Interviewer: The target is a bacterial phage tail protein.

Its sequence is: MLKLNLKREPYWLDLNHGVRVKVKPATTALVMAARHAASVIDGKDHAAAGQRTATLITELAKLAVLAWEGVGDEKGKATSVTPEGIEALMELWPVADAFEREYLAALYLLDAEKNV

The starting minibinder is: SDMEYFQGLLAALSEAIYILDNLQNIIYDPEAGEGERREARRIFRKVYRIKRELKRLIMEFLDRQ

Backbone model:
Amino acid sequence: MLKLNLKREPYWLDLNHGVRVKVKPATTALVMAARHAASVIDGKDHAAAGQRTATLITELAKLAVLAWEGVGDEKGKATSVTPEGIEALMELWPVADAFEREYLAALYLLDAEKNV
Amino acid sequence: SDMEYFQGLLAALSEAIYILDNLQNIIYDPEAGEGERREARRIFRKVYRIKRELKRLIMEFLDRQ
């Protein structure tokens, strides 16, 4: 069954490792906002490209994530989403990779969902 | 060797990231031509699939260690 425009409502993503995040639907506008935030990294070499890519993912998560489960403070107590918490979560390479894969890849790979 | 294989995967991933970053500059440039953006998106999709495969291979390698 092909469902176009399915992501008009917030929904949950499984990031593995016991972590789930509730996100706004991915849009070109959110990606452009994250790109703007990452643009402060302005080098043209491979290191800068890597840093911009990682920053884009983190900033996108800050904009998109509305709630989470499976994330606690240093004592393991459940916590609310904060920008600092998102930064810490995205420093975990497998979690950041899962977010990119589950949130962005569909937008990048499906022409029909790019209303841009 | 295994280490040379792993280092090759990392180098290939770094290159894919670099290419994708450059392509996004075209894709999201309002001043770029429509045909140029369309072609950049086409190439982006191909390179992005390669990036995903490289990450999968890296994860498999790390799981074997």

Designer: Every structure and effect on binding here is a computed estimate, presumably reasonable, but not a measurement.

Interviewer: Does p.Ile17Thr together with p.Arg45Trp make this a better binder?

Designer: No, it is predicted to be a worse one. Thr17 rests against target Thr53 as the isoleucine does, and Trp45 keeps the arginine's contact with target Leu109 while adding Tyr108. However, binder Tyr48 comes away from both of those residues, and binder Arg49 from Leu109. The bulky indole may crowd its neighbours, though either substitution could be responsible. The starting design remains the parent sequence.

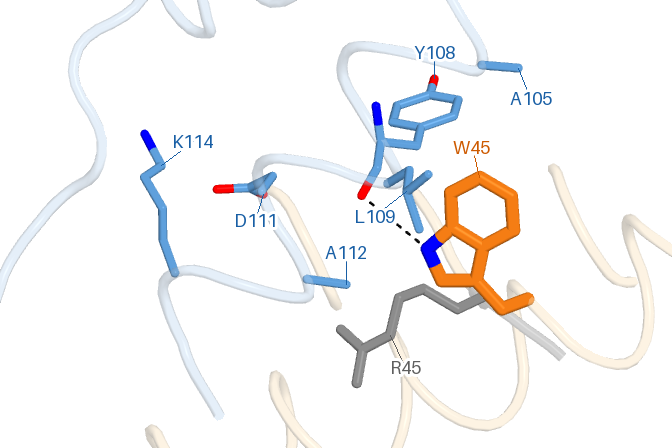
The p.Arg45Trp substitution, with the old side chain gray, the new one orange, and target residues including Tyr108 and Leu109 blue. Each close-up shows one of several predicted models, with close polar atoms joined by dashes; some don't hold up in repeat predictions, and the text doesn't count them.

Interviewer: Is the p.Tyr48Glu mutant likely to gain or lose affinity?

Designer: It is predicted to lose a great deal. Tyr48, on the binder's second helix, hydrogen-bonds to target Glu100 and lies against Ala105, Tyr108 and Leu109. The mutant cannot be placed reliably, but I infer that it suffers from losing a ring that covers this hydrophobic patch and from putting a negative charge near Glu100.

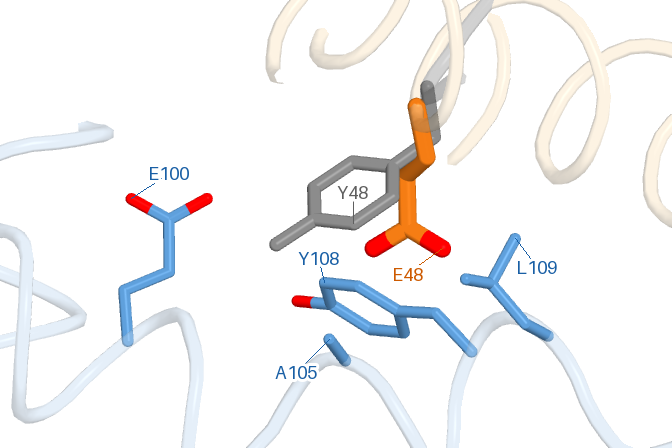
The p.Tyr48Glu mutant laid onto the parent's pose, with target Glu100, Ala105, Tyr108 and Leu109.

Interviewer: Would you expect p.Glu15Lys to loosen the binder's hold?

Designer: Yes, the predicted hold loosens. Glu15, on the binder's first helix, hydrogen-bonds to target His46, whereas lysine only grazes it. Binder Ser14 picks up a hydrogen bond to that histidine, but apparently cannot make up for the carboxylate.

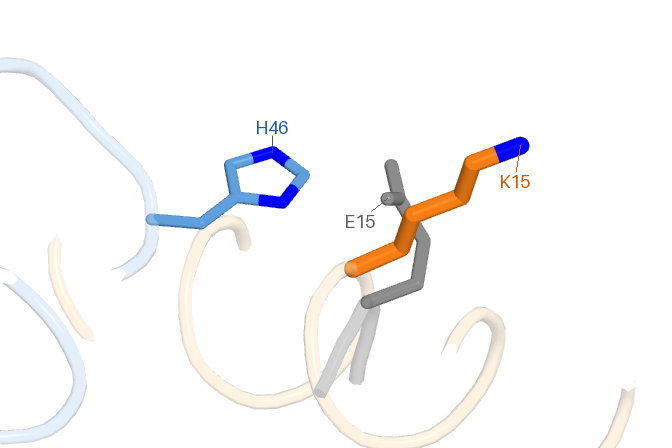
The p.Glu15Lys substitution beside target His46.

Interviewer: Does p.Gln24Tyr improve the binder?

Designer: No, it is predicted to bind far worse. Gln24, on the binder's first helix, hydrogen-bonds to target Tyr108. With tyrosine there, no dependable arrangement of the complex emerges. A rigid ring may be unable to reproduce the bond made by the slimmer, flexible amide.

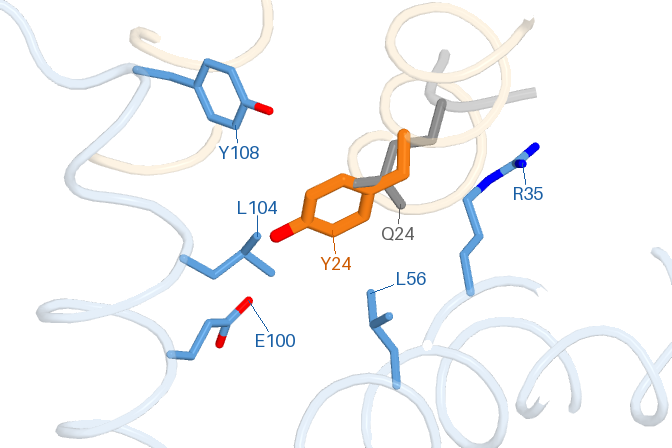
The p.Gln24Tyr substitution among target Arg35, Leu56, Leu104 and Tyr108.

Interviewer: Assess whether p.Asp21Glu is likely to gain or lose affinity.

Designer: It is expected to lose affinity. Binder Asp21 sits against target Ala49 and forms a salt bridge with target Arg52. Glutamate keeps both and also leans on that arginine. Over on the binder's second helix, though, Tyr48 loses target Tyr108 and Leu109, and Arg49 loses Leu109. The extra methylene may shift how the whole binder sits, even with the charge conserved.

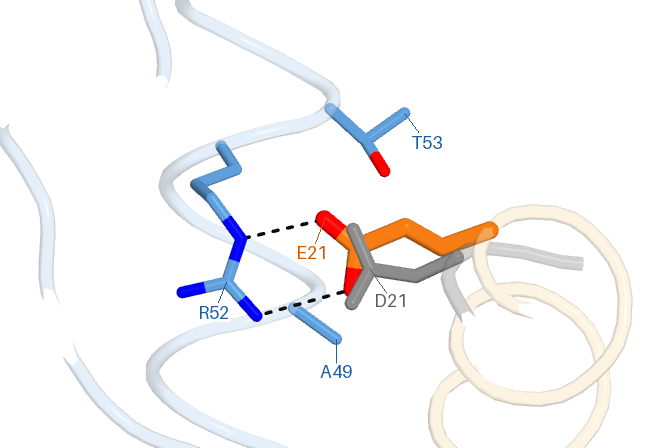
The p.Asp21Glu substitution with target Ala49, Arg52 and Thr53.

Interviewer: Would p.Glu15Tyr combined with p.Tyr28Glu loosen the hold?

Designer: Yes, the modelled hold is looser. Tyr15 touches target His46 without the glutamate's hydrogen bond. Glu28 gains a salt bridge to target Arg35 but gives up the ring's contacts with target Val31 and Met32. Binder Gln24 and Asn25 also lose their hydrogen bonds to target Tyr108 and Arg35. Together, these losses seem to outweigh the bridge and the new contacts from binder Ser14 and Ile17 to target His46 and Ala49.

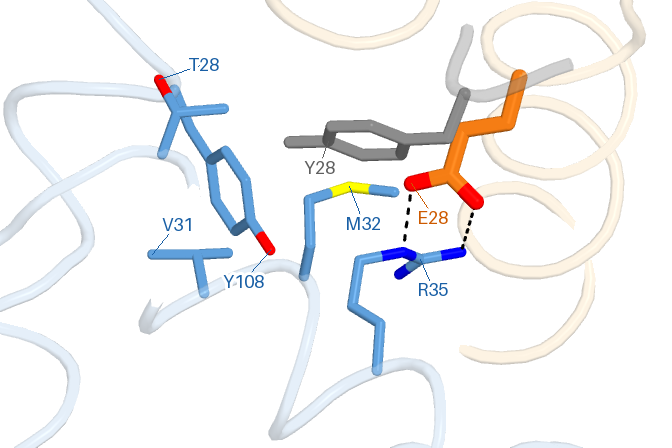
The p.Tyr28Glu substitution near target Val31, Met32 and Arg35.

Interviewer: Does p.Arg45Glu make a better binder?

Designer: No, a worse one is predicted. This second-helix arginine lies against target Leu109, and glutamate keeps that contact while also reaching target Ala112. The contacts do not explain the decline.

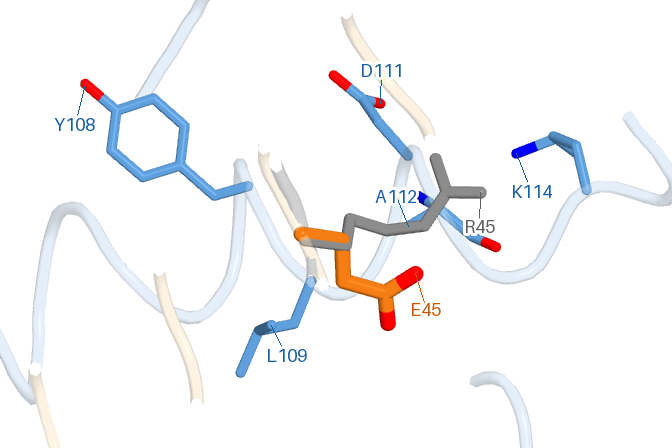
The p.Arg45Glu substitution with target Leu109, Asp111 and Ala112.

Interviewer: Is a mutant carrying p.Ile17Lys and p.Asn25His likely to gain or lose affinity?

Designer: A large loss is predicted. In the parent sequence, Ile17 rests on target Thr53 and Asn25 hydrogen-bonds to target Arg35. The mutant's position is too uncertain for its contacts to be read. Lysine may bring a charge into a snug site, or histidine may suit the arginine poorly, and I cannot separate the two.

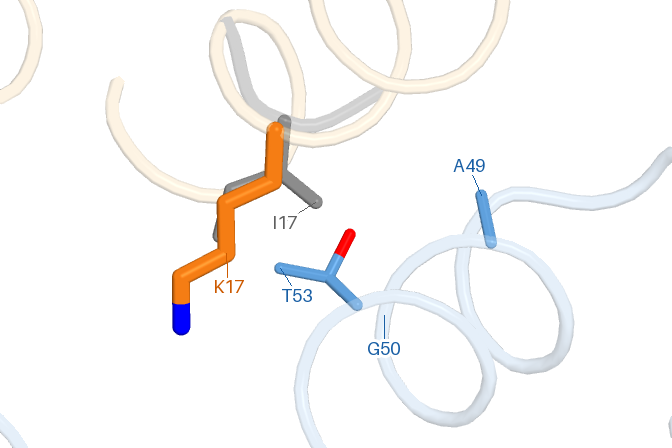
The p.Ile17Lys substitution beside target Ala49, Gly50 and Thr53.

Interviewer: Would you expect p.Lys55Arg to loosen the hold?

Designer: Yes, it loosens in the prediction. Like the lysine, Arg55 lies on target Trp93 and forms salt bridges with Asp97 and Glu100. It adds packing against Asp97, while binder Ile58 and Met59 reach target Trp93 and Pro94. Binder Tyr48 stops leaning on Glu100, but with those gains the contacts offer no clear explanation.

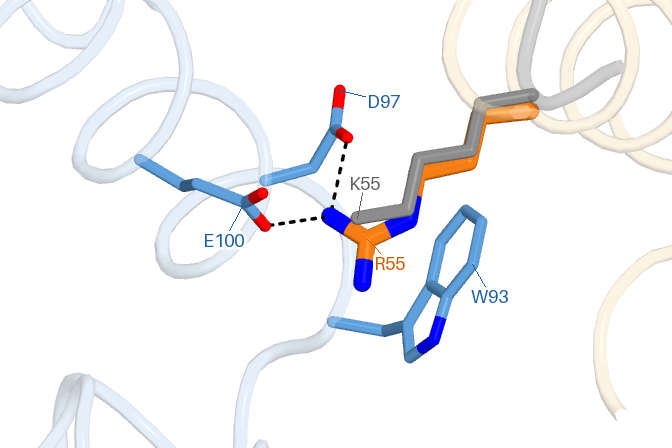
The p.Lys55Arg substitution with target Trp93, Asp97 and Glu100.

Interviewer: Is the binder better with p.Glu15Gly?

Designer: No, its predicted binding is worse. Glycine has no side chain to hydrogen-bond with target His46 and hardly meets it. Binder Ser14 again bonds to the histidine instead. Lysine, tyrosine and glycine all forfeit the glutamate's bond, which suggests that this bond matters.

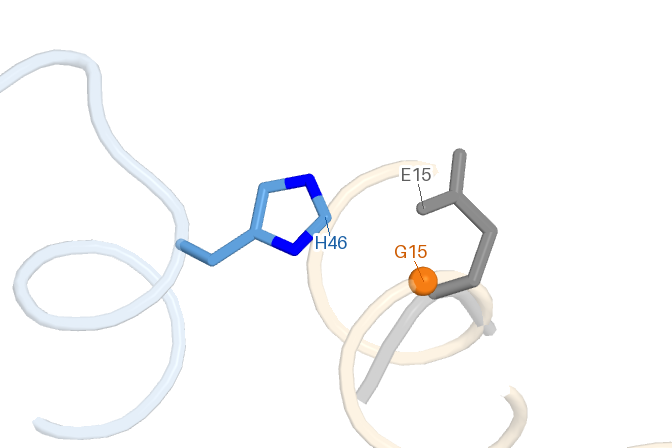
The p.Glu15Gly substitution next to target His46.

Interviewer: How would you assess p.Gln24Ile, as a gain or a loss of affinity?

Designer: As a large predicted loss. Isoleucine fits against target Arg35 and Tyr108 but cannot make the glutamine's hydrogen bond to Tyr108. Binder Tyr48 also loses its hydrogen bond to target Glu100 and its packing with Tyr108 and Leu109. Hydrophobic contact seems a poor replacement for the amide.

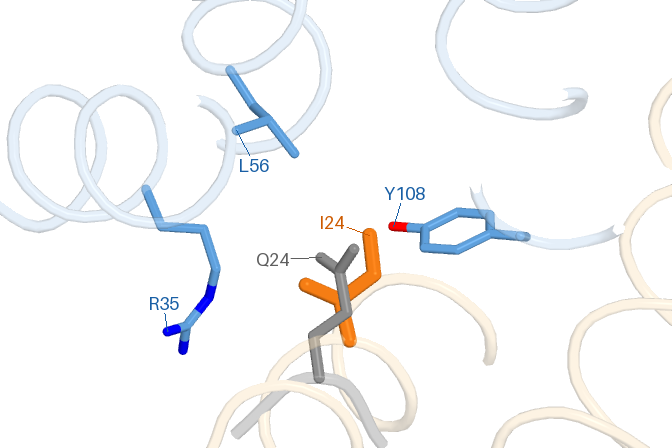
The p.Gln24Ile substitution among target Arg35, Leu56 and Tyr108.

Interviewer: Would p.Lys51Tyr loosen the binder's hold?

Designer: No, it is predicted to tighten it. Lys51, on the binder's second helix, forms a salt bridge with target Glu100. Tyrosine hydrogen-bonds to that glutamate and lies against it, taking over packing that binder Tyr48 gives up. Binder Ile17 also gains contact with target Ala49. The advantage may be that tyrosine offers both a polar partner and a broad surface. This mutant becomes the parent sequence.

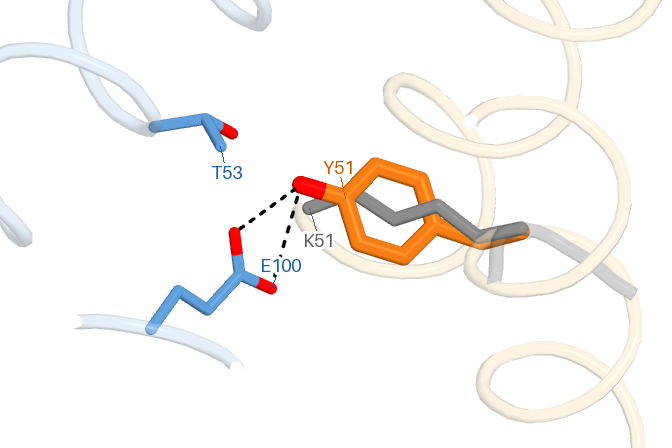
The p.Lys51Tyr substitution with target Thr53 and Glu100.

Interviewer: Do p.Tyr18Asn and p.Arg45Lys together make it a better binder?

Designer: No, a far worse one, by the prediction. Binder Tyr18 covers target Asp45 and His46, and binder Arg45 lies on target Leu109. The mutant has no trustworthy placement. Replacing the ring with a small amide is the more drastic change chemically, but the lysine could contribute too.

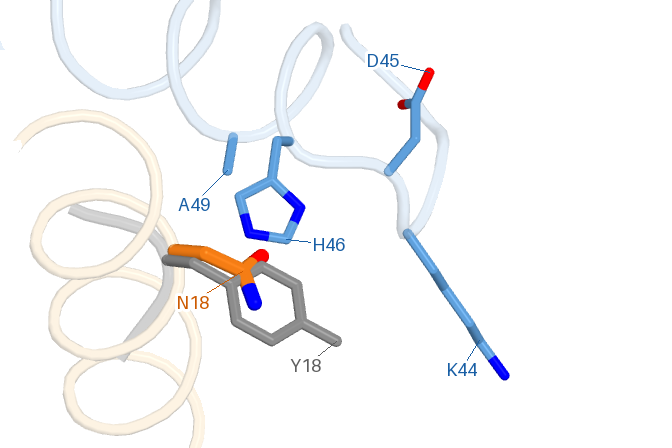
The p.Tyr18Asn substitution near target Lys44, Asp45, His46 and Ala49.

Interviewer: Is p.Gln24Leu likely to gain or lose affinity?

Designer: It is expected to lose heavily. Leucine only brushes target Arg35 and Leu56, and the hydrogen bond to target Tyr108 disappears, although binder Tyr28 regains contact with target Val31. With tyrosine and isoleucine faring similarly, I infer that this site needs glutamine's combination of reach and polarity.

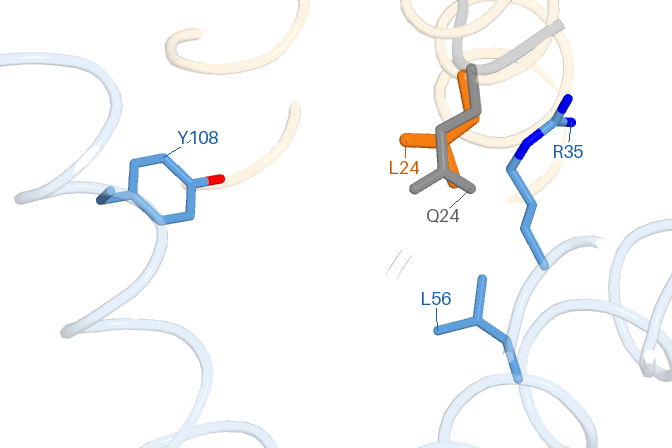
The p.Gln24Leu substitution with target Arg35, Leu56 and Tyr108.

Interviewer: Would you expect p.Tyr18Gln plus p.Tyr28Gln to loosen the hold?

Designer: Yes, the computed hold is much looser. These rings sit apart along the binder's first helix, Tyr18 on target Asp45 and His46, and Tyr28 on target Met32 and Arg35. Where the mutant would sit is unclear. Glutamines probably cannot supply the same flat packing surfaces, though each ring's share is unknown.

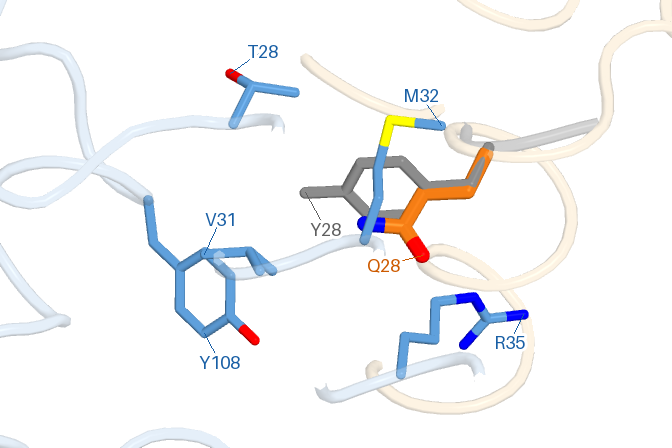
The p.Tyr28Gln substitution, laid onto the parent's pose, near target Val31, Met32 and Arg35.

Interviewer: Does p.Phe6Tyr with p.Arg52Leu make a better binder?

Designer: Yes, it is predicted to. Binder position 6 makes no lasting target contact with either ring. Binder Arg52 forms salt bridges with target Asp97 and Glu100, but also presses its positive charge close to target Arg101. Leucine gives up the bridges, still lies against Arg101, and gains a backbone hydrogen bond to it. Packing against Asp97 passes from binder Lys55 to Met59. Relief of charge repulsion is a plausible reason, although neither substitution is seen alone. Both join Tyr51 in the parent sequence.

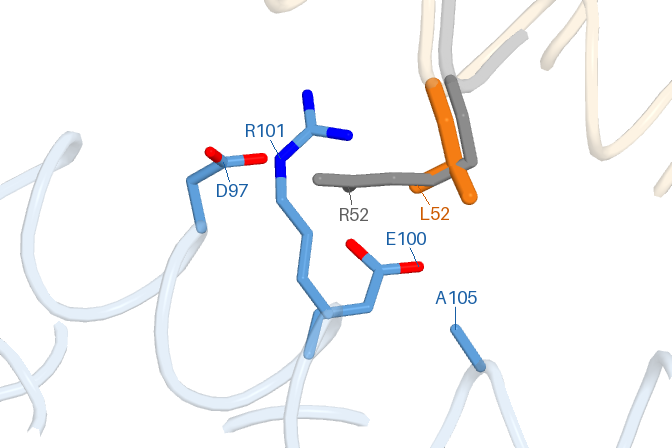
The p.Arg52Leu substitution among target Asp97, Glu100, Arg101 and Ala105.

Interviewer: Assess whether p.Gln24Leu with p.Tyr51Gln is likely to gain or lose affinity.

Designer: The prediction is a steep loss. Leu24 touches target Tyr108 but lacks the glutamine's hydrogen bond to it and the backbone bond to target Arg35. Gln51 scarcely reaches target Glu100, which the tyrosine both bonds to and covers. Binder Ile17 and Ile58 come off target Ala49 and Trp93, and binder Leu52 loses its bond to target Arg101. Since p.Gln24Leu is very damaging alone, this says little about Gln51.

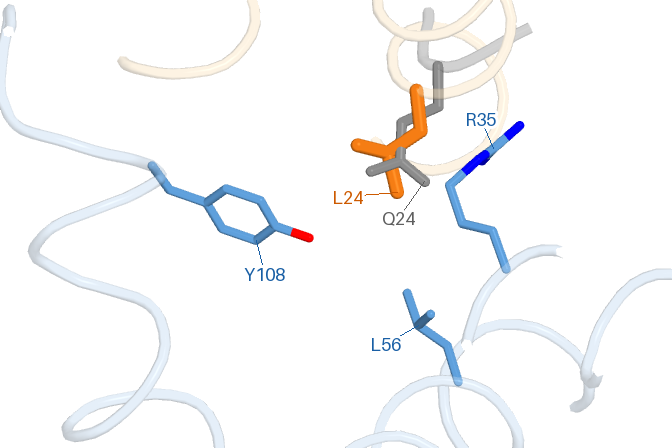
The p.Gln24Leu substitution beside target Arg35, Leu56 and Tyr108.

Interviewer: Would p.Ile17Val and p.Asp21Arg together loosen the hold?

Designer: Yes, greatly, according to the prediction. Both original residues rest on target Ala49, and Asp21 pairs with target Arg52. No reliable complex emerges for the mutant. Arginine would replace that attraction with repulsion, and the shorter valine may also pack less well.

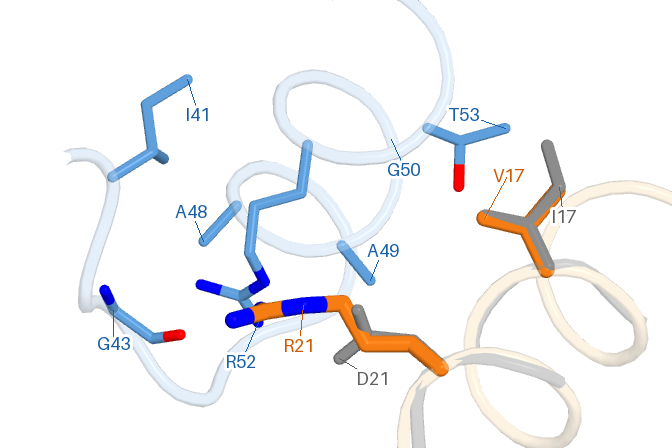
The p.Asp21Arg and p.Ile17Val substitutions, laid onto the parent's pose, with target Ala49, Arg52 and Thr53.

Interviewer: Does p.Leu13Lys make this a better binder?

Designer: No, it is modelled as a worse one. Leucine and lysine alike only skim target Trp93 from the first helix, but binder Ile58 loses its contact with that tryptophan. The effect may be indirect, perhaps through altered packing between the binder's helices.

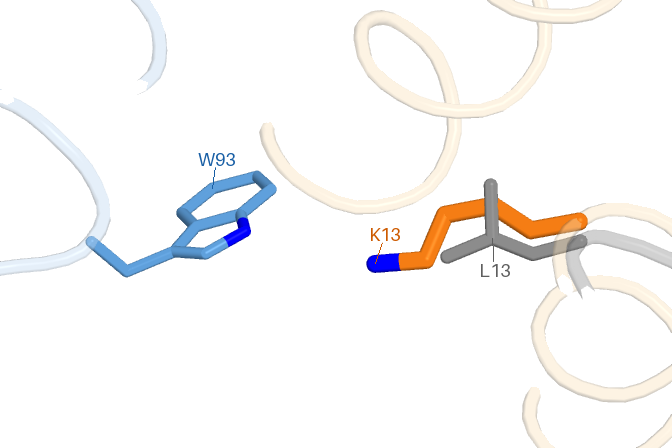
The p.Leu13Lys substitution near target Trp93.

Interviewer: Which design comes out best overall?

Designer: The one carrying p.Phe6Tyr, p.Lys51Tyr and p.Arg52Leu. It is predicted to bind far better than the starting design, and its interface is modelled with confidence.

Its sequence is: SDMEYYQGLLAALSEAIYILDNLQNIIYDPEAGEGERREARRIFRKVYRIYLELKRLIMEFLDRQ

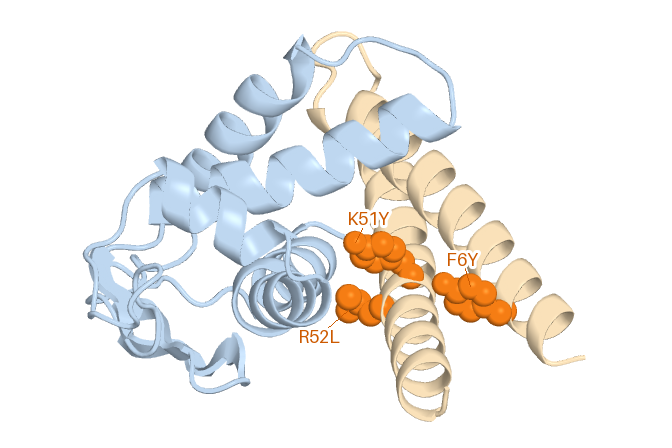
The whole final complex, with the target pale blue, the binder pale orange, and the substituted binder side chains Tyr6, Tyr51 and Leu52 as orange spheres.

Interviewer: What does this target want from a binder?

Designer: On the first helix, the predictions most clearly favor glutamine at 24, bonded to target Tyr108. They also favor glutamate at 15 for target His46 and the short aspartate at 21 for target Arg52. Binder Ile17, Tyr18, Asn25 and Tyr28 look worth keeping, though that evidence comes only from paired substitutions.

On the second helix, they favor tyrosines at 48 and 51, both bonded to target Glu100, with the first covering target Ala105, Tyr108 and Leu109. Arginine is preferred at 45, against target Leu109, and lysine at 55, by target Trp93, Asp97 and Glu100. An uncharged leucine at 52 appears to suit target Arg101, at least alongside binder Tyr6.

The predictions argue against hydrophobic or aromatic replacements at binder position 24, glutamate at 45 or 48, and lysine at 13 or 15. Even lengthening a side chain while keeping its charge is disfavored at 21 and 55, so judge a substitution by what happens across the whole interface as well as by the contacts it adds.